Biochemist: Our target is a nucleoside diphosphate kinase regulator from Microvirga. The site mixes small and nonpolar side chains with charged ones, so how does a helical minibinder cover the first without stranding the second?

The target sequence: MTKKTARIAKPRITLTAVDHEKLSTLAEAALHTMPDVARELAEELDRAHILPGGKQRADAVHMGCEVDFRDDTTGRVQTVTLVYPHEADISQGRISVLTPIGTALIGLPLGQSIDWTTRTGESKRLTVLQIRKLASVEQEAV

The 77-residue starting binder: SEEEKEAKLRILKELAEILMRYKYRGKLSEKQIKKIMRILKEFIKRKLENGEYRDEEDLLEQAISEMVMLILRIRDQ

Predicted complex (target, then binder):
């Protein structure tokens, strides 16, 4: 019997108290209807570190970030914005945290890779290349 | 369509079950639940009319997310 291939462990995620409460409420609400995704998210949240004073790490993916990542299987780079499910819009690159790739991305540090499983059961790896904050300052300038 | 109507009913049933757990725990009043359900019915209607969903599971995910934001907003107001 061959040893299972070693997988990259996801680091303990960091969140604001506001996002932790929103995500925890979302996972609880979805637990009976979408148990696989909700349970995975709840496990991440149970071990999460909550940053004091509403701070967010600039070097880790958080809700509302625009993220550039590489699909290490194909070498393709994609840009997405991580959002809550009711804000999702694939045509604008806004992906829900309640998806396999969204759950893999939340809390992942800049430059970090992680293994994740597609909706069809295929194991893949992604690497975070860039994290950008919401551009609200640029849109409200002037 | 009859498929969309059946999907809407299934989604509303799931949402109602979630909201009743909040009522049972004393987190929401019956009046608040009725208000949230009215808003959610309209949300789902618009999504169905505009085709802003991939499938029923996606629409349910969106509706649950909207419901959560409504619950938290009512508490904060």
């Amino acid at each position: 019997m061959t040893k299972k291939t070693a997988r990259i462990a996801k680091p303990r995620i960091t969140l604001t108290a506001v996002d932790h409460e929103k995500l925890s409420t979302l996972a609880e609400a979805a637990l009976h209807t979408m148990p696989d995704v909700a349970r995975e998210l709840a496990e991440e949240l149970d071990r999460a570190h909550i940053l004091p004073g509403g701070k967010q790490r600039a070097d880790a993916v958080h809700m509302g970030c625009e993220v550039d990542f590489r699909d290490d299987t194909t070498g393709r780079v994609q840009t997405v914005t991580l959002v809550y499910p009711h804000e999702a819009d694939i045509s604008q690159g806004r992906i829900s945290v309640l998806t396999p790739i969204g759950t893999a991305l939340i809390g992942l540090p800049l430059g970090q890779s992680i293994d994740w499983t597609t909706r069809t059961g295929e194991s893949k790896r992604l690497t975070v290349l860039q994290i950008r904050k919401l551009a609200s300052v640029e849109q409200e300038a002037v | 369509s009859e498929e969309e109507k059946e999907a809407k009913l299934r989604i509303l049933k799931e949402l109602a079950e979630i909201l009743m757990r909040y009522k049972y725990r004393g987190k929401l009043s019956e009046k608040q639940i009725k208000k949230i359900m009215r808003i959610l019915k309209e949300f789902i209607k618009r999504k169905l009319e505009n085709g802003e969903y991939r499938d029923e599971e996606d629409l349910l995910e969106q509706a649950i997310s909207e419901m959560v934001m409504l619950i938290l907003r009512i508490r904060d107001q």

Structural biologist: It starts with its third helix lying across the target's K22, T25, L26, A29, M34 and H86. All structures and outcomes here are computed, with the effects judged from interface scores rather than experiment.

Biochemist: With that design as the reference, what does I64V/M67Q do to the binder's third helix?

Structural biologist: It scores far below the reference and has no reliable placement. I64 rests on the target's A29 and M67 grazes it, so the pair may remove useful nonpolar cover.

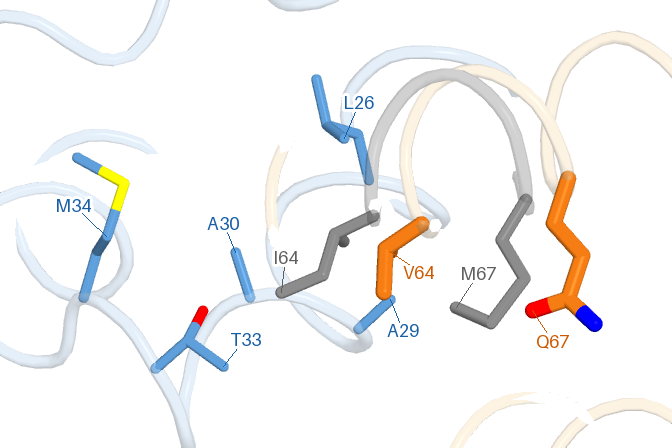
I64V/M67Q near target A29 and A30, with old side chains gray, new ones orange and target residues blue. Each close-up shows one of several predicted models, with close polar atoms joined by dashes; the text counts only contacts that most of the models share.

Biochemist: And Y22N/F43E/I64T/R75Q, spread over all three helices?

Structural biologist: Predicted binding is reduced, and the pose is uncertain. The changes replace F43 against the target's H86, I64 against A29 and R75's salt bridge to E21, so no single cause stands out.

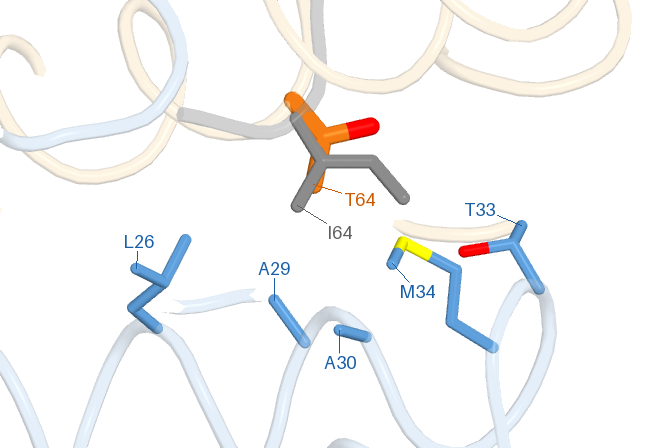
I64T beside target L26, A29 and A30.

Biochemist: What about F43A/L60W/E61D/M69L?

Structural biologist: That is far inferior by the score, with no dependable pose. All four originals touch the target, M69 reaching K22, Y84 and H86. Lost packing or a crowded tryptophan could be responsible.

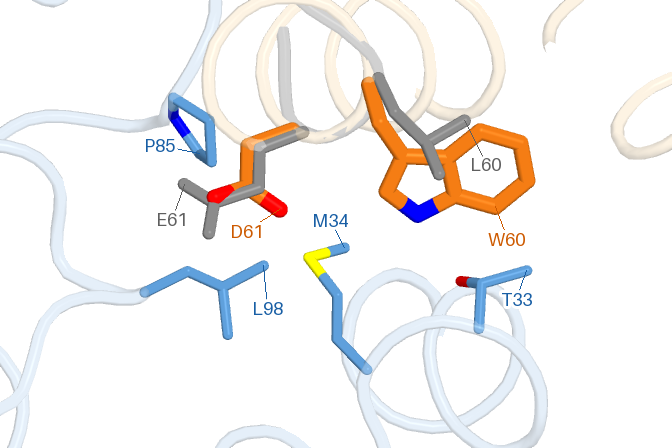
E61D and L60W near target T33 and M34, overlaid on the earlier pose.

Biochemist: How does E14V/E57Y fare?

Structural biologist: Predicted binding is essentially unchanged, so the reference stays. Y57 gains contact with the target's M34, and E61 with P85, S96 and L98, but L60 leaves T33. Gains and losses may cancel.

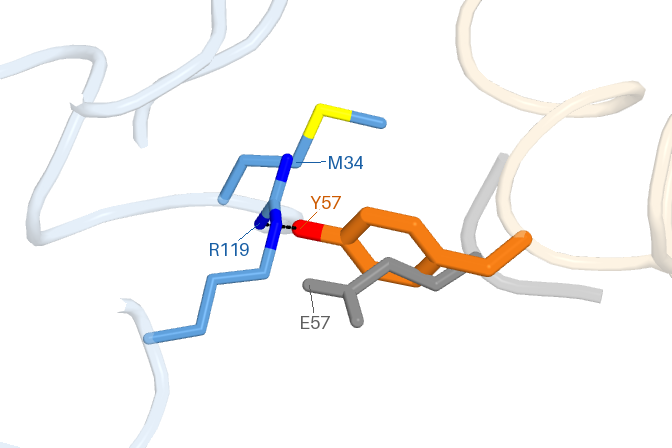
E57Y with target M34 and R119.

Biochemist: And E4N/E57R?

Structural biologist: It scores far above the reference and replaces it. Neither glutamate has a steady target contact, nor does N4, but R57 in the third helix hydrogen-bonds to the target's T33 backbone. Arginine's reach and donor groups offer a plausible explanation, though the change is not isolated.

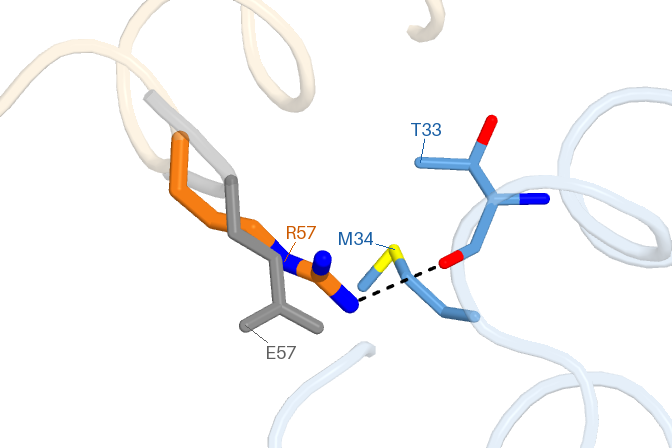
E57R with target T33 and M34.

Biochemist: What does L72R do, toward that helix's end?

Structural biologist: Predicted binding is sharply reduced, and no trustworthy pose remains. L72 lies against the target's E21 and K22, presumably using their hydrocarbon stems. A charged neighbor does not necessarily call for a charged partner.

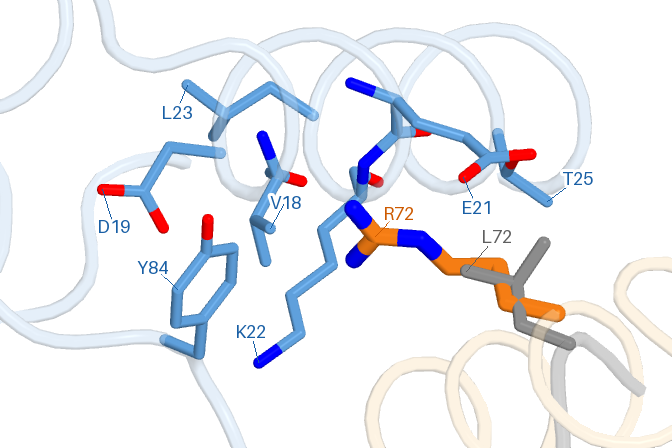
L72R near target E21 and K22, overlaid on the earlier pose.

Biochemist: And lysine there, in E66N/L72K?

Structural biologist: This too is far inferior by the score, with an unresolved placement. E66 only brushes the target's H86, so I suspect the loss of leucine more.

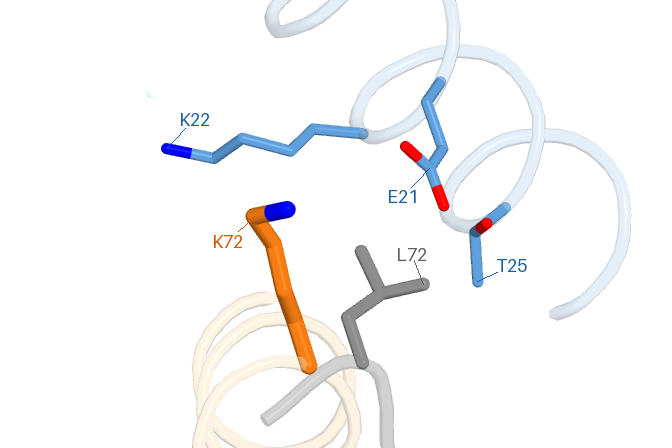
L72K beside target E21, K22 and T25.

Biochemist: What happens with Y22M/R54A/E66R/L72P?

Structural biologist: The score falls far below the reference, without a credible pose. R54, in a binder loop, had contact with the target's I90. Proline also tends to disrupt helices, but the four effects cannot be separated.

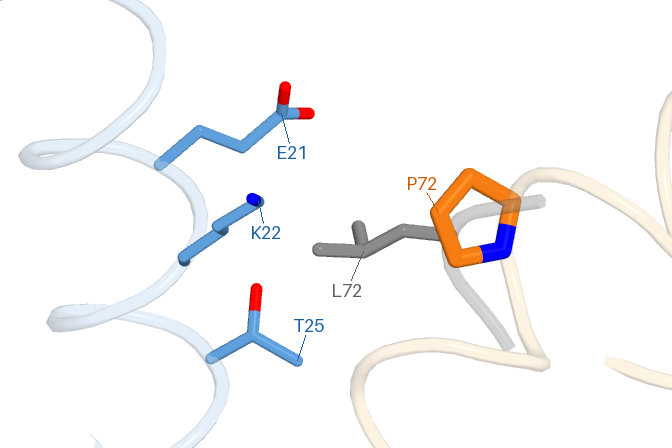
L72P near target E21 and K22, overlaid on the earlier pose.

Biochemist: What about E61A alone?

Structural biologist: Predicted binding is improved, making this the reference. Alanine keeps glutamate's contact with the target's M34, while R54 moves near the like-charged R119. Those contacts do not explain the gain; perhaps a carboxylate is costly to shield from water beside methionine.

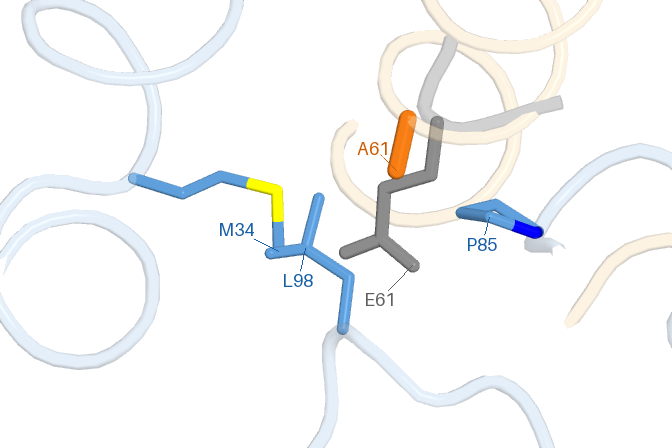
E61A with target M34, P85 and L98.

Biochemist: And Y22I/F43M/I64D/L72Y?

Structural biologist: It scores far below the reference and cannot be placed reliably. Aspartate would put charge where I64 covers the target's A29, probably a poor match, though the residues facing H86 and K22 change too.

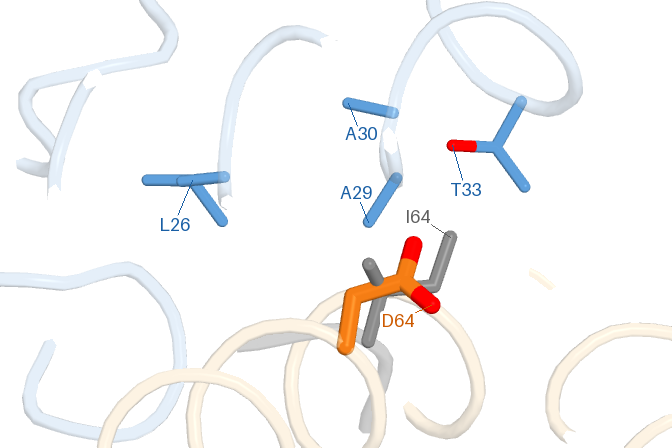
I64D beside target L26, A29 and A30.

Biochemist: How does E2L/K35E/Q62K/I64L compare?

Structural biologist: It is superior by the score and becomes the reference. L64 covers the target's A30 as well as A29. K62 keeps glutamine's contacts with P85 and H86 and adds a hydrogen bond to the A88 backbone. Elsewhere, E14 settles against T33 and L60 against M34. Positions 2 and 35 make no steady contact, so the third-helix pair seems the likelier source.

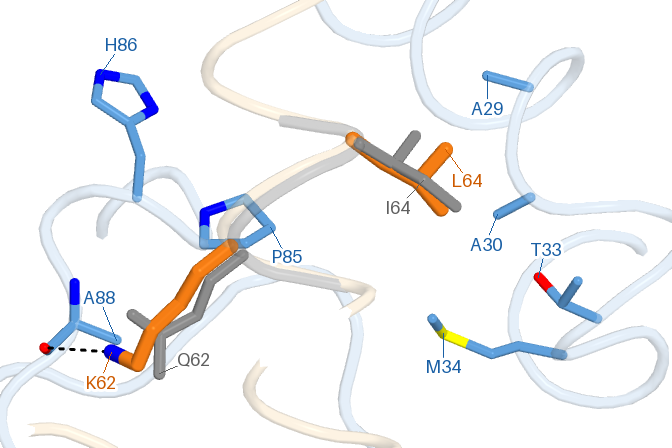
I64L and Q62K with target A29, A30, P85, H86 and A88.

Biochemist: What does L72D/R75H give?

Structural biologist: Predicted binding is reduced. D72 still touches the target's K22 but loses E21, and H75 gives up arginine's salt bridge to that glutamate. K62 also leaves P85. Releasing E21 at both positions probably weakens this end.

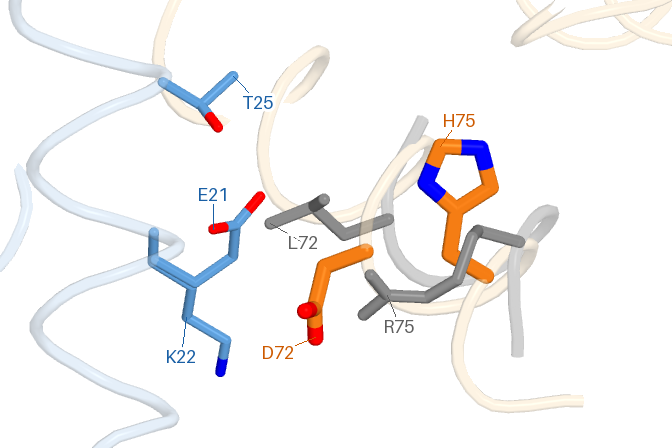
L72D/R75H beside target E21, K22 and T25.

Biochemist: And V68R/L72M?

Structural biologist: By the score it is far inferior, and its placement is doubtful. V68 sits against the target's T25 and L26, where a long, charged arginine may not fit, although L72 is replaced too.

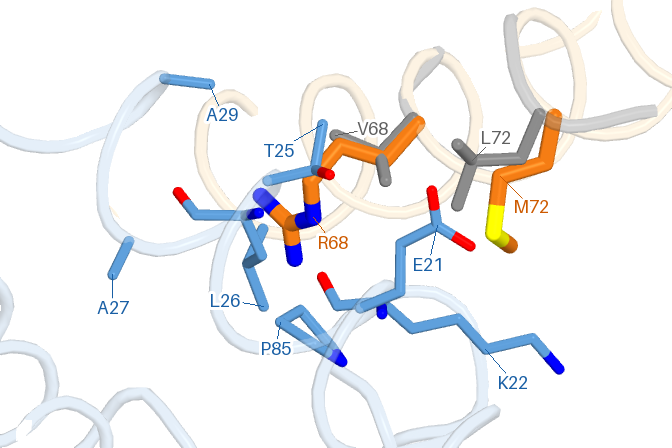
V68R/L72M near target K22, T25 and L26, overlaid on the earlier pose.

Biochemist: What about E14S/L64W/S65H/L72S?

Structural biologist: Predicted binding is greatly reduced, with no convincing pose. S65 hydrogen-bonds to the target's H86, including its backbone, and L64 fits against two alanines. Rings could crowd both spots, while serine at 72 offers little packing surface.

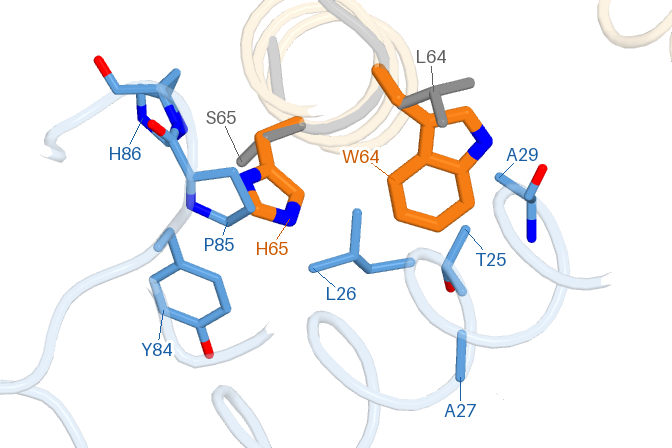
L64W and S65H near target A29, P85 and H86, overlaid on the earlier pose.

Biochemist: And F43L/V68A/M69Q/L72A?

Structural biologist: It scores far below the reference. A68 keeps the target's T25 and L26, but Q69 holds only H86, losing K22 and Y84, and neither L43 nor A72 makes steady contact. A new hydrogen bond from the binder's Y22 to the target's E28 apparently cannot offset the thinner packing.

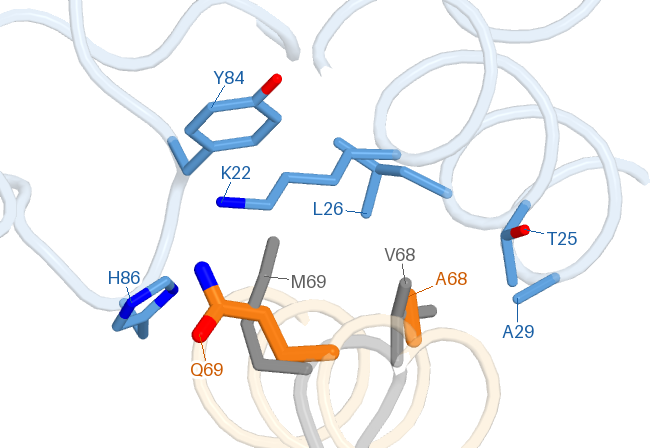
M69Q and V68A with target K22, L26, Y84 and H86.

Biochemist: What does K5R do in the first helix?

Structural biologist: The score is about level, and the reference stays. Both side chains are positive, and neither engages the target steadily.

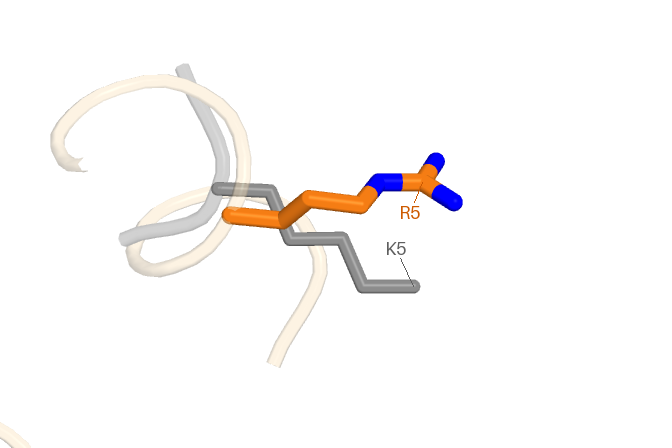
K5R, with no target residue close enough to draw.

Biochemist: And I18V/R57Y/S65N/L72M?

Structural biologist: That is far inferior by the score, and the contacts do not readily explain it. V18, N65 and M72 keep their predecessors' partners, and Y57 adds the target's R119 and L98 backbone. K62 does lose P85 and H86, and A61 trades M34 for P85, suggesting a shifted helix.

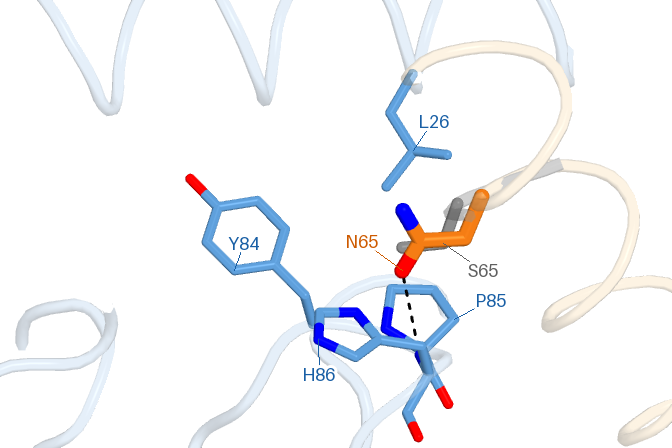
S65N with target Y84, P85 and H86.

Biochemist: Which design comes out best overall?

Structural biologist: The one carrying E2L/E4N/K35E/E57R/E61A/Q62K/I64L. It scores far above the start, and its interface is confidently predicted.

Its sequence: SLENKEAKLRILKELAEILMRYKYRGKLSEKQIKEIMRILKEFIKRKLENGEYRDERDLLAKALSEMVMLILRIRDQ

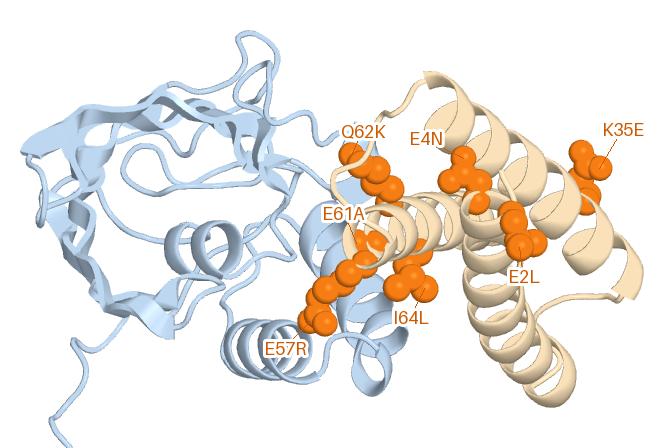
The final complex, with the target pale blue, the binder pale orange and side chains that differ from the start as orange spheres.

Biochemist: So what does this target want from a binder?

Structural biologist: The predictions favor a helix with medium-sized nonpolar side chains along one face: L64 on the target's A29 and A30, V68 on T25 and L26, M69 on K22, Y84 and H86, and L72 on E21 and K22. Near M34 they favor a small, uncharged A61, flanked by L60 and by R57, which ends up lying against that methionine.

The favored polar groups have specific partners: S65 with the target's H86, K62 with the A88 backbone, R75 with E21, and the first helix's R25 with E28.

They argue against glutamate at 61 and against replacing L72, since every variant doing so scores lower. Charged or bulky residues at 64 and 68, and larger ones at 65, also look unfavorable. Only E61A and L72R isolate an interface change, so the other preferences are more tentative.